Client: The target is a bacterial peptide ABC transporter substrate-binding protein.

Its sequence is: MSRDFPERDWRLLRELKPIALDRLCQRTLGEVQALCADAGKTNHQRYLALWDMIRERDDELAGAFDDLRRSTAVWRLTAMRQLGVLTDDEFGRFSEEVRDSVLTAIEILGAARGGRSKRSKKE

The starting minibinder is: QSKRLYAAAINLLRNAAEEVRELYEVILDGKATPREKREVRKQLRQFHKYFNAIEEYIREKAKQ

A model of the two together, with the target as the first chain:
């Protein structure tokens, strides 16, 4: 017997969605500014890189924010968490059940991601 | 701990599979514009990756 995304968590996710979206956009606009100021590139190189960057960020945005439904909610929340556009406190407001599902998804997706781990470079 | 993780993975697999099926139905309906089909294909690629990752995880667990 499967359960849908719990009602309290669903309302919280809908509340946080516009906030998280704006954070992703703010971060992307910061990257645009840095790219425009990159003295190591010609203007043509900056223009081409900008196009590639916006396309990539739009794909990330679509994956995290498009078609938010109760049935997709676990995946949208997972993507928002992976993108770092929710704070630890905000994520902590979700129920244990939802947090477990999201963390499970992140663990699984992280294990498949590169074949080889790159996360350990942080240390 | 493993039981809870396994149950969650099965649930995630089913959820991803259902979304993939729904996305293909949009494409096959024939009513989507070229732009809409592009957006659906982006989502389909994402959920295909989700499904494959979870299925691989479950398969590895089944070997233990």
């Amino acid at each position: 017997m499967s359960r849908d995304f719990p009602e309290r968590d669903w309302r919280l996710l809908r509340e946080l969605k516009p906030i998280a979206l704006d954070r992703l956009c703010q971060r992307t606009l910061g990257e645009v500014q840095a790219l425009c100021a990159d003295a190591g590139k010609t203007n043509h190189q900056r223009y081409l890189a900008l196009w590639d960057m916006i396309r990539e960020r739009d794909d990330e945005l679509a994956g995290a924010f498009d078609d938010l439904r109760r049935s997709t909610a676990v995946w949208r929340l997972t993507a928002m968490r992976q993108l770092g556009v929710l704070t630890d406190d905000e994520f902590g407001r979700f129920s244990e059940e939802v947090r477990d599902s999201v963390l499970t998804a992140i663990e699984i997706l992280g294990a498949a991601r590169g074949g080889r781990s790159k996360r350990s470079k942080k240390e | 701990q493993s039981k809870r993780l396994y149950a969650a993975a099965i649930n995630l697999l089913r959820n991803a599979a259902e979304e993939v099926r729904e996305l293909y139905e949009v494409i096959l309906d024939g009513k989507a514009t070229p732009r809409e089909k592009r957006e659906v294909r982006k989502q389909l690629r994402q959920f295909h990756k989700y499904f494959n990752a979870i299925e691989e995880y479950i398969r590895e667990k089944a070997k233990q």

Consultant: Every structure and binding outcome here comes from prediction, and none from measurement.

Client: Would the binder's K49F+Y57F mutant bind less well than the starting design?

Consultant: No, it is predicted to bind better. On helix 2, Lys49 has no lasting contact, whereas Phe49 rests against the target's Leu109. Phe57 lies on the target's Ile108, as Tyr57 does. The added hydrophobic contact may explain the gain, though neither substitution is isolated. This mutant becomes the template, the best design so far, on which further substitutions are made.

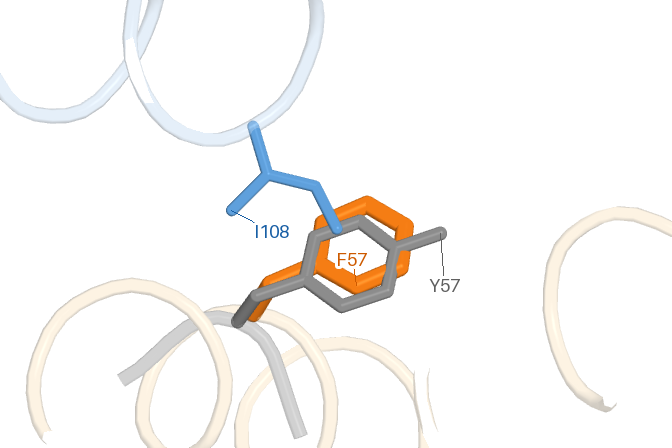
Y57F beside the target's Ile108, with the old side chain gray, the new one orange and the target blue. Throughout, dashed lines are the polar contacts of just the one model drawn; the text follows the consensus of the predictions, so the two can differ.

Client: If R4K+Q46S+I54L were made, would it lose grip?

Consultant: Yes, its predicted grip would loosen greatly, so the template stays. There, Arg4 forms salt bridges with the target's Glu96 and Asp100, Gln46 hydrogen-bonds to the target's Arg76, and Ile54 touches the target's Trp75 and Ile108. Shorter or reshaped side chains may miss these partners, but the mutant cannot be placed reliably.

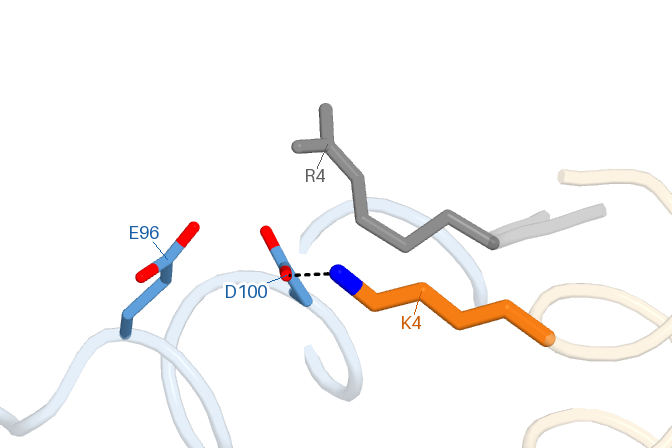
R4K near the target's Glu96 and Asp100.

Client: Does N11Y leave affinity intact?

Consultant: Predicted affinity actually increases. Asn11, on helix 1, has no stable partner, while Tyr11 reaches the target's Met1, Val74 and Ser101. The ring probably covers surface that asparagine is too small to reach. Tyr11 joins the template.

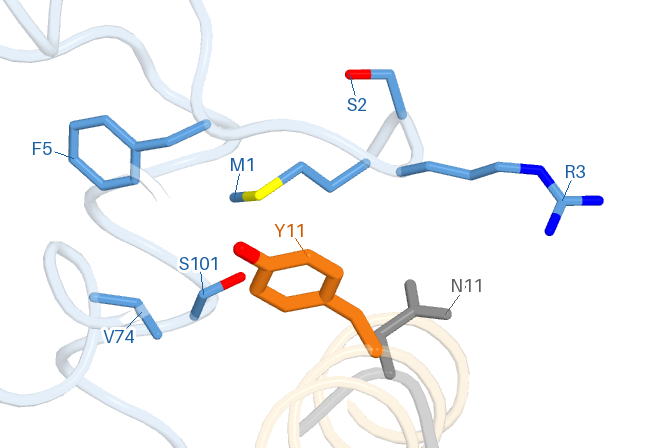
N11Y among the target's Met1, Val74 and Ser101.

Client: Would E22A bind less well than the template?

Consultant: Yes, far less well in the prediction, and it is dropped. The binder's Glu22 forms a salt bridge with the target's Arg69. The alanine mutant has no dependable binding arrangement, which suggests that this spot needs a long or charged side chain.

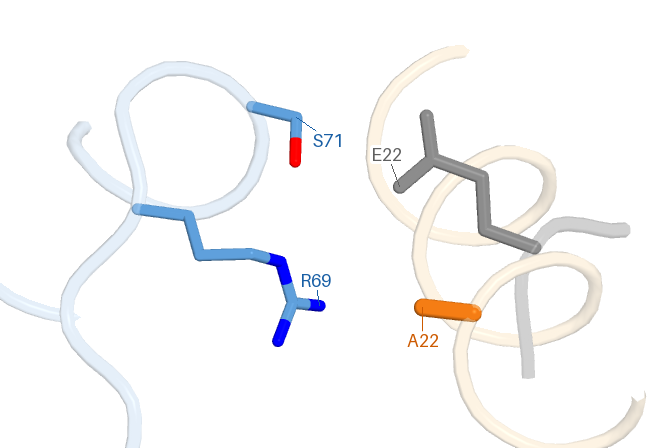
E22A near the target's Arg69 and Ser71.

Client: Would E19T lose grip on the target?

Consultant: Yes, its modelled grip would loosen. Glu19 pairs with the target's Arg69 and hydrogen-bonds to its Ser71. Thr19 bonds to that serine's backbone but loses the salt bridge, which may outweigh any relief from repulsion by the target's Asp67. Glu19 stays.

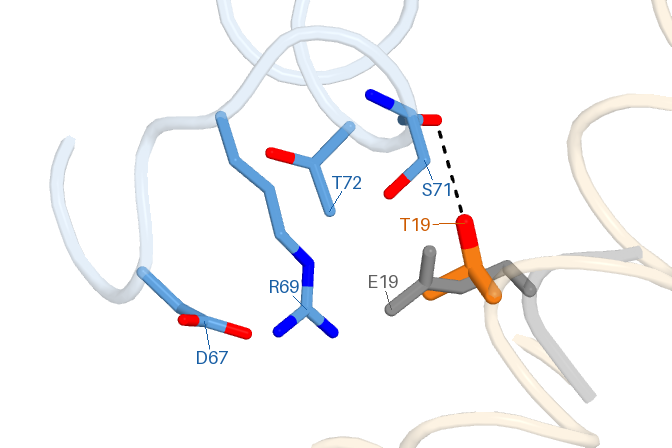
E19T with the target's Asp67, Arg69 and Ser71.

Client: Is affinity intact after I54T?

Consultant: It is predicted to rise, so Thr54 is carried forward. Ile54 touches the target's Trp75 and Ile108, and threonine keeps only the latter. Elsewhere some contacts fade, but the binder's Gln46, Phe47 and Phe57 gain contacts with the target's Gly63, Arg76 and Glu107, respectively. A smaller side chain may let helix 2 settle better.

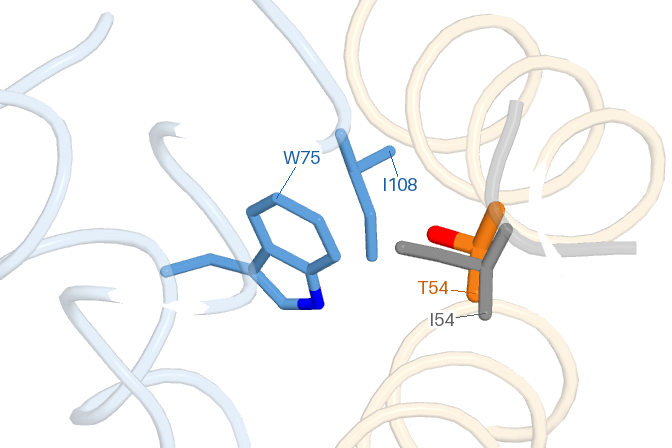
I54T beside the target's Trp75 and Ile108.

Client: Would E22R+F57W bind less well?

Consultant: No, it is expected to bind better, and both enter the template. Glu22 by now only grazes the target's Arg69, whereas Arg22 lies against it despite their like charges. Trp57 keeps the contacts of Phe57 with the target's Glu107 and Ile108 and adds a hydrogen bond to that glutamate, which a phenyl ring cannot donate. Either substitution could supply the gain.

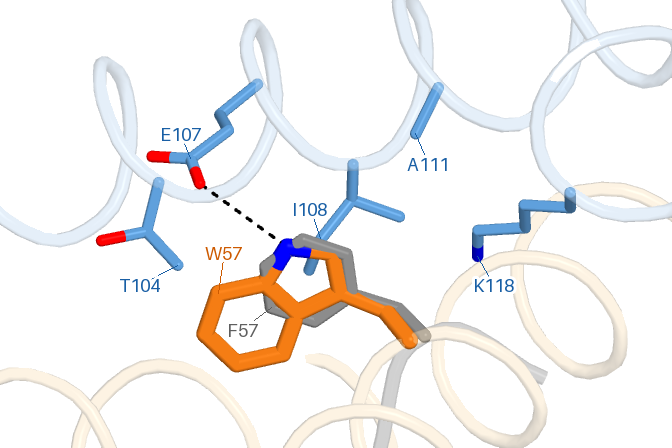
F57W near the target's Glu107 and Ile108.

Client: Would A32L loosen the binder's grip?

Consultant: No, the computed grip stays about the same. Position 32 sits in the binder's loop, where neither side chain holds a contact with the target. The template keeps alanine.

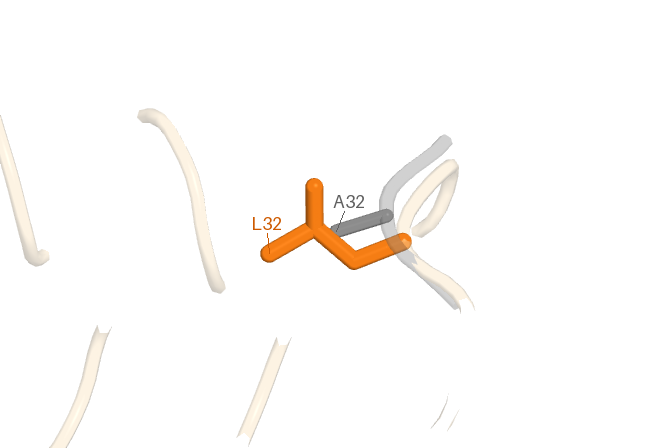
A32L, with no target residue near enough to draw.

Client: Does E19T+Y50K leave affinity intact?

Consultant: No, predicted affinity drops sharply, and the pair is discarded. In the template, Glu19 pairs with the target's Arg69, and Tyr50 covers the target's Trp75 and Leu109. Losing both a salt bridge and an aromatic contact may be too much, although the mutant's placement is too uncertain to show it.

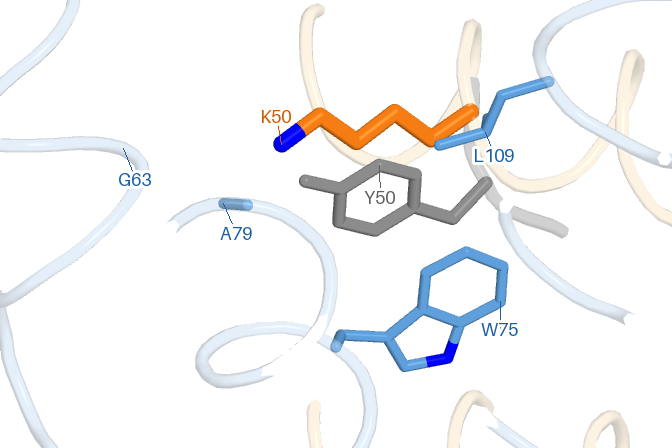
Y50K laid onto the earlier design's pose, near the target's Trp75 and Leu109.

Client: Would F47L+E56T+K63P bind less well than the template?

Consultant: Yes, far less well by prediction, so none is kept. Phe47 nestles against the target's Thr72, Trp75 and Arg76, while Glu56 has no regular partner and Lys63 only brushes the target's Lys122. The lost ring is a plausible cause, but proline could also disturb the end of helix 2, and there is no trustworthy complex to tell them apart.

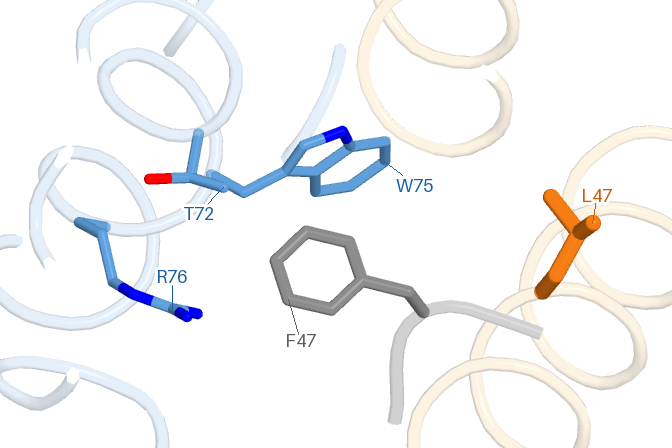
F47L among the target's Thr72, Trp75 and Arg76.

Client: If L5F+L12Q+Y50F were made, would it lose grip?

Consultant: Yes, its predicted grip would loosen greatly, and the template stands. Leu12 sits against the target's Val74, Trp75, Thr104 and Ala105. Gln12 gives up the tryptophan and threonine while bonding to the backbone of the target's Ser101. Phe5 only skims the target's Thr104, where Leu5 rests, and Phe50 keeps the contacts of Tyr50. A polar amide in a largely hydrophobic site is the likeliest problem, but it is not isolated.

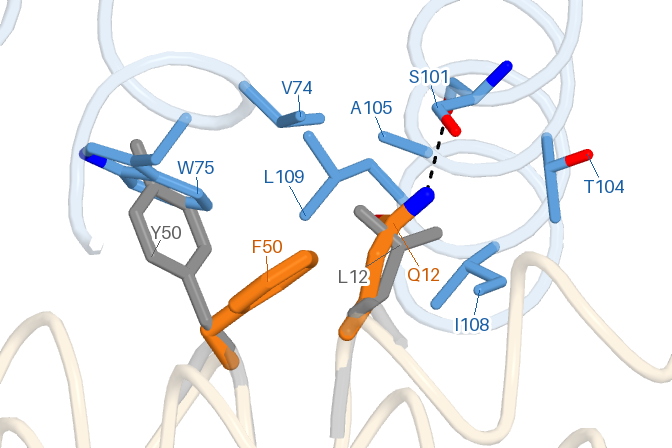
L12Q and Y50F with the target's Val74, Trp75, Ala105 and Leu109.

Client: Does N15V+Y50K preserve affinity?

Consultant: Yes, predicted affinity is about intact, and the template is unchanged. Asn15 touches the target's Ser71, whereas Val15 meets the target's hydrophobic Val74 and Trp75. Lys50 keeps the tyrosine's contact with Trp75 but loses the target's Leu109. A gain and a loss may be cancelling.

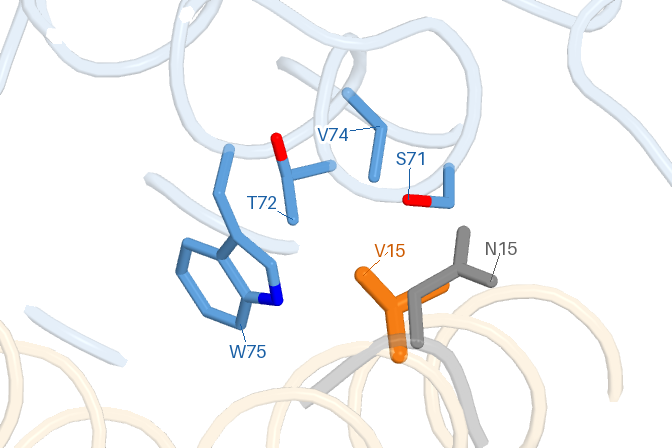
N15V near the target's Ser71, Val74 and Trp75.

Client: Would L12M+K63R bind less well?

Consultant: Yes, it is modelled to bind less well and is set aside. Met12 keeps most of leucine's partners but trades the target's Thr104 for Ser101, and Arg63 loses lysine's faint touch on the target's Lys122. Flexible methionine may fit less snugly than branched leucine, though the two effects are not separated.

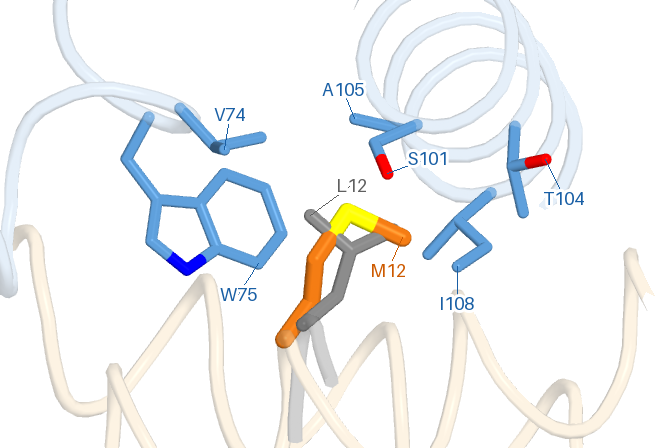
L12M among the target's Trp75, Ser101 and Thr104.

Client: Would R59K+E60K lose grip?

Consultant: No, its expected grip is about the same. These helix 2 positions have no persistent target contact before or after, which probably explains why even a charge reversal matters little. Neither is adopted.

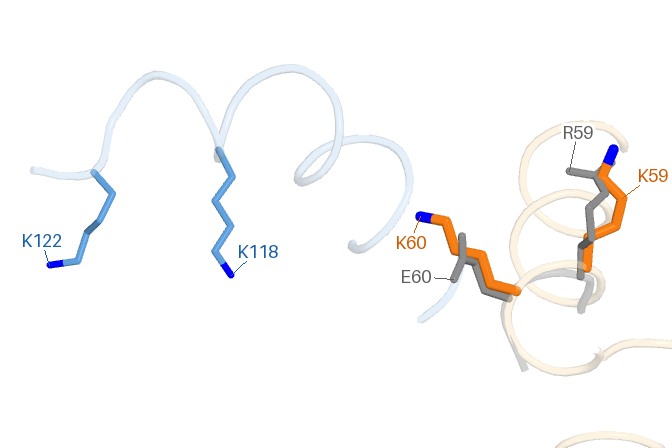
R59K and E60K with the target's Lys118 and Lys122.

Client: Does L12F+E19A+R59F leave affinity intact?

Consultant: No, computed affinity falls steeply, so the template stays. Phenylalanine may crowd the site of Leu12 beside the target's Trp75, and alanine cannot make the salt bridge from Glu19 to the target's Arg69. Arg59 has no firm contact to lose. Without a credible docked structure, the blame remains unassigned.

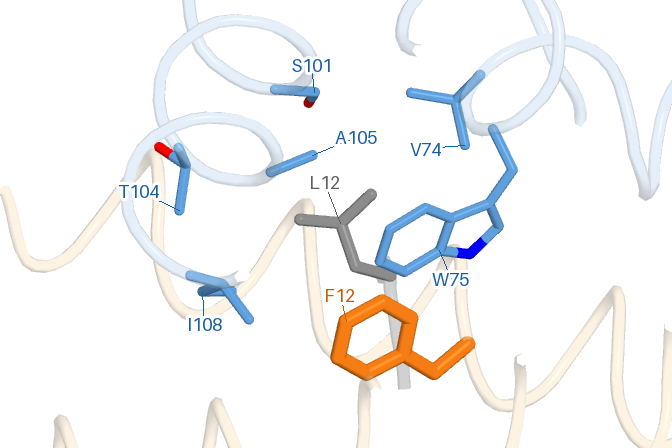
L12F laid onto the earlier design's pose, among the target's Val74, Trp75 and Thr104.

Client: Would Y50K alone bind less well?

Consultant: Yes, it is predicted to bind less well, and Tyr50 stays. Lysine again touches the target's Trp75 but misses its Leu109, and the binder's Gln46 loses hold of the target's Gly63. A ring seems better at spanning this hydrophobic patch. The result also implies that Val15 compensates in N15V+Y50K.

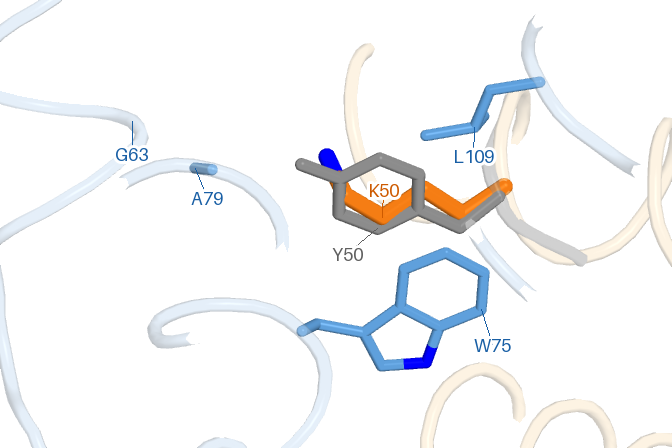
Y50K with the target's Gly63, Trp75 and Leu109.

Client: If L5K+A8N+R14Q were made, would it lose grip?

Consultant: No, its predicted grip would tighten, and it becomes the template. Lys5 exchanges leucine's contact with the target's Thr104 for a salt bridge to its Glu107. Asn8 sits on the target's Ser101 and Thr104, as Ala8 does, but adds hydrogen bonds to both, and to the target's Arg3 and Asp100 backbone. Gln14 gives up the bonds from Arg14 to the target's Ser2 and Arg3 backbone. Polar partners appear to suit this patch, though no single substitution can take the credit.

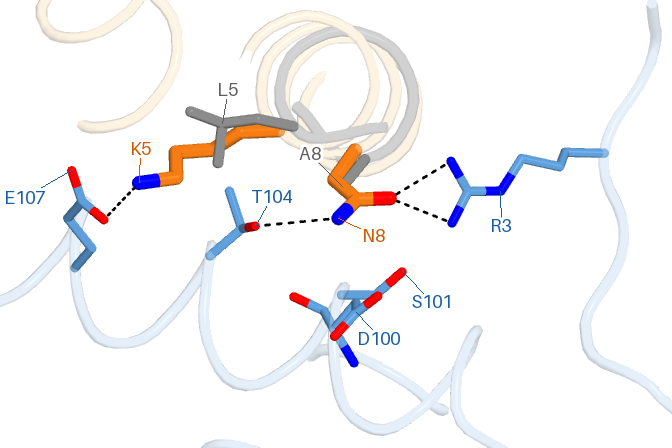
L5K and A8N with the target's Arg3, Asp100, Ser101, Thr104 and Glu107.

Client: Does L12F alone leave affinity intact?

Consultant: No, predicted affinity drops a long way, and Leu12 stays. Phe12 touches all of leucine's partners plus the target's Ser101 and Ile108, but its backbone hydrogen bond to the target's Trp75 disappears. The binder's Asn8 and Gln43 also lose bonds to the target backbone. The bulky ring may wedge the surfaces out of alignment.

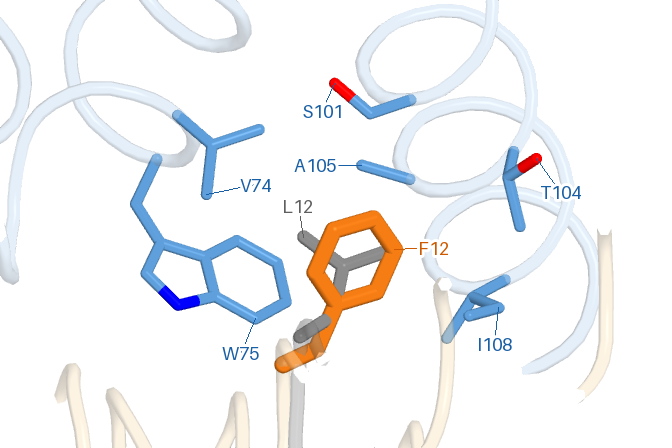
L12F among the target's Trp75, Ser101 and Ile108.

Client: Which design is best overall?

Consultant: The one carrying L5K+A8N+N11Y+R14Q+E22R+K49F+I54T+Y57W. It is predicted to bind far better than the start, with a confidently modelled interface.

Its sequence is: QSKRKYANAIYLLQNAAEEVRRLYEVILDGKATPREKREVRKQLRQFHFYFNATEEWIREKAKQ

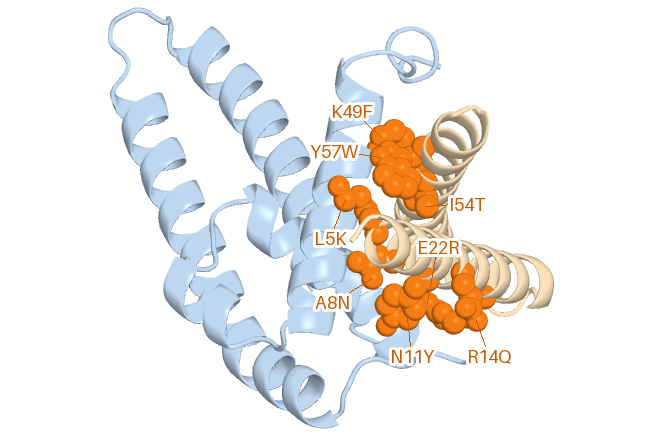
The final complex, with the target pale blue, the binder pale orange and side chains that differ from the start as orange spheres.

Client: What does this target want from a binder?

Consultant: The predictions favor a hydrophobic center around the target's Trp75, with leucine at binder position 12 and aromatic rings at 47 and 50. The binder's Phe49, small Thr54 and Trp57 extend it over the target's Ile108 and Leu109, while Tyr11 covers the target's Val74.

Around that center, they favor polar partners. The binder's Arg4 and Lys5 face the target's acidic Glu96, Asp100 and Glu107, with Asn8 hydrogen-bonding nearby. The binder's Lys42 pairs with the target's Asp59, and its Gln43 and Gln46 bond to the target's Arg76. Long, charged Glu19 and Arg22 suit the target's loop at Asp67 and Arg69.

They disfavor phenylalanine at binder position 12, threonine at 19, alanine at 22 and a lone change to lysine at 50. Other replacements of Leu12, and leucine at 47, fare poorly in combinations. The substitutions at 32, 59 and 60 offer no predicted gain.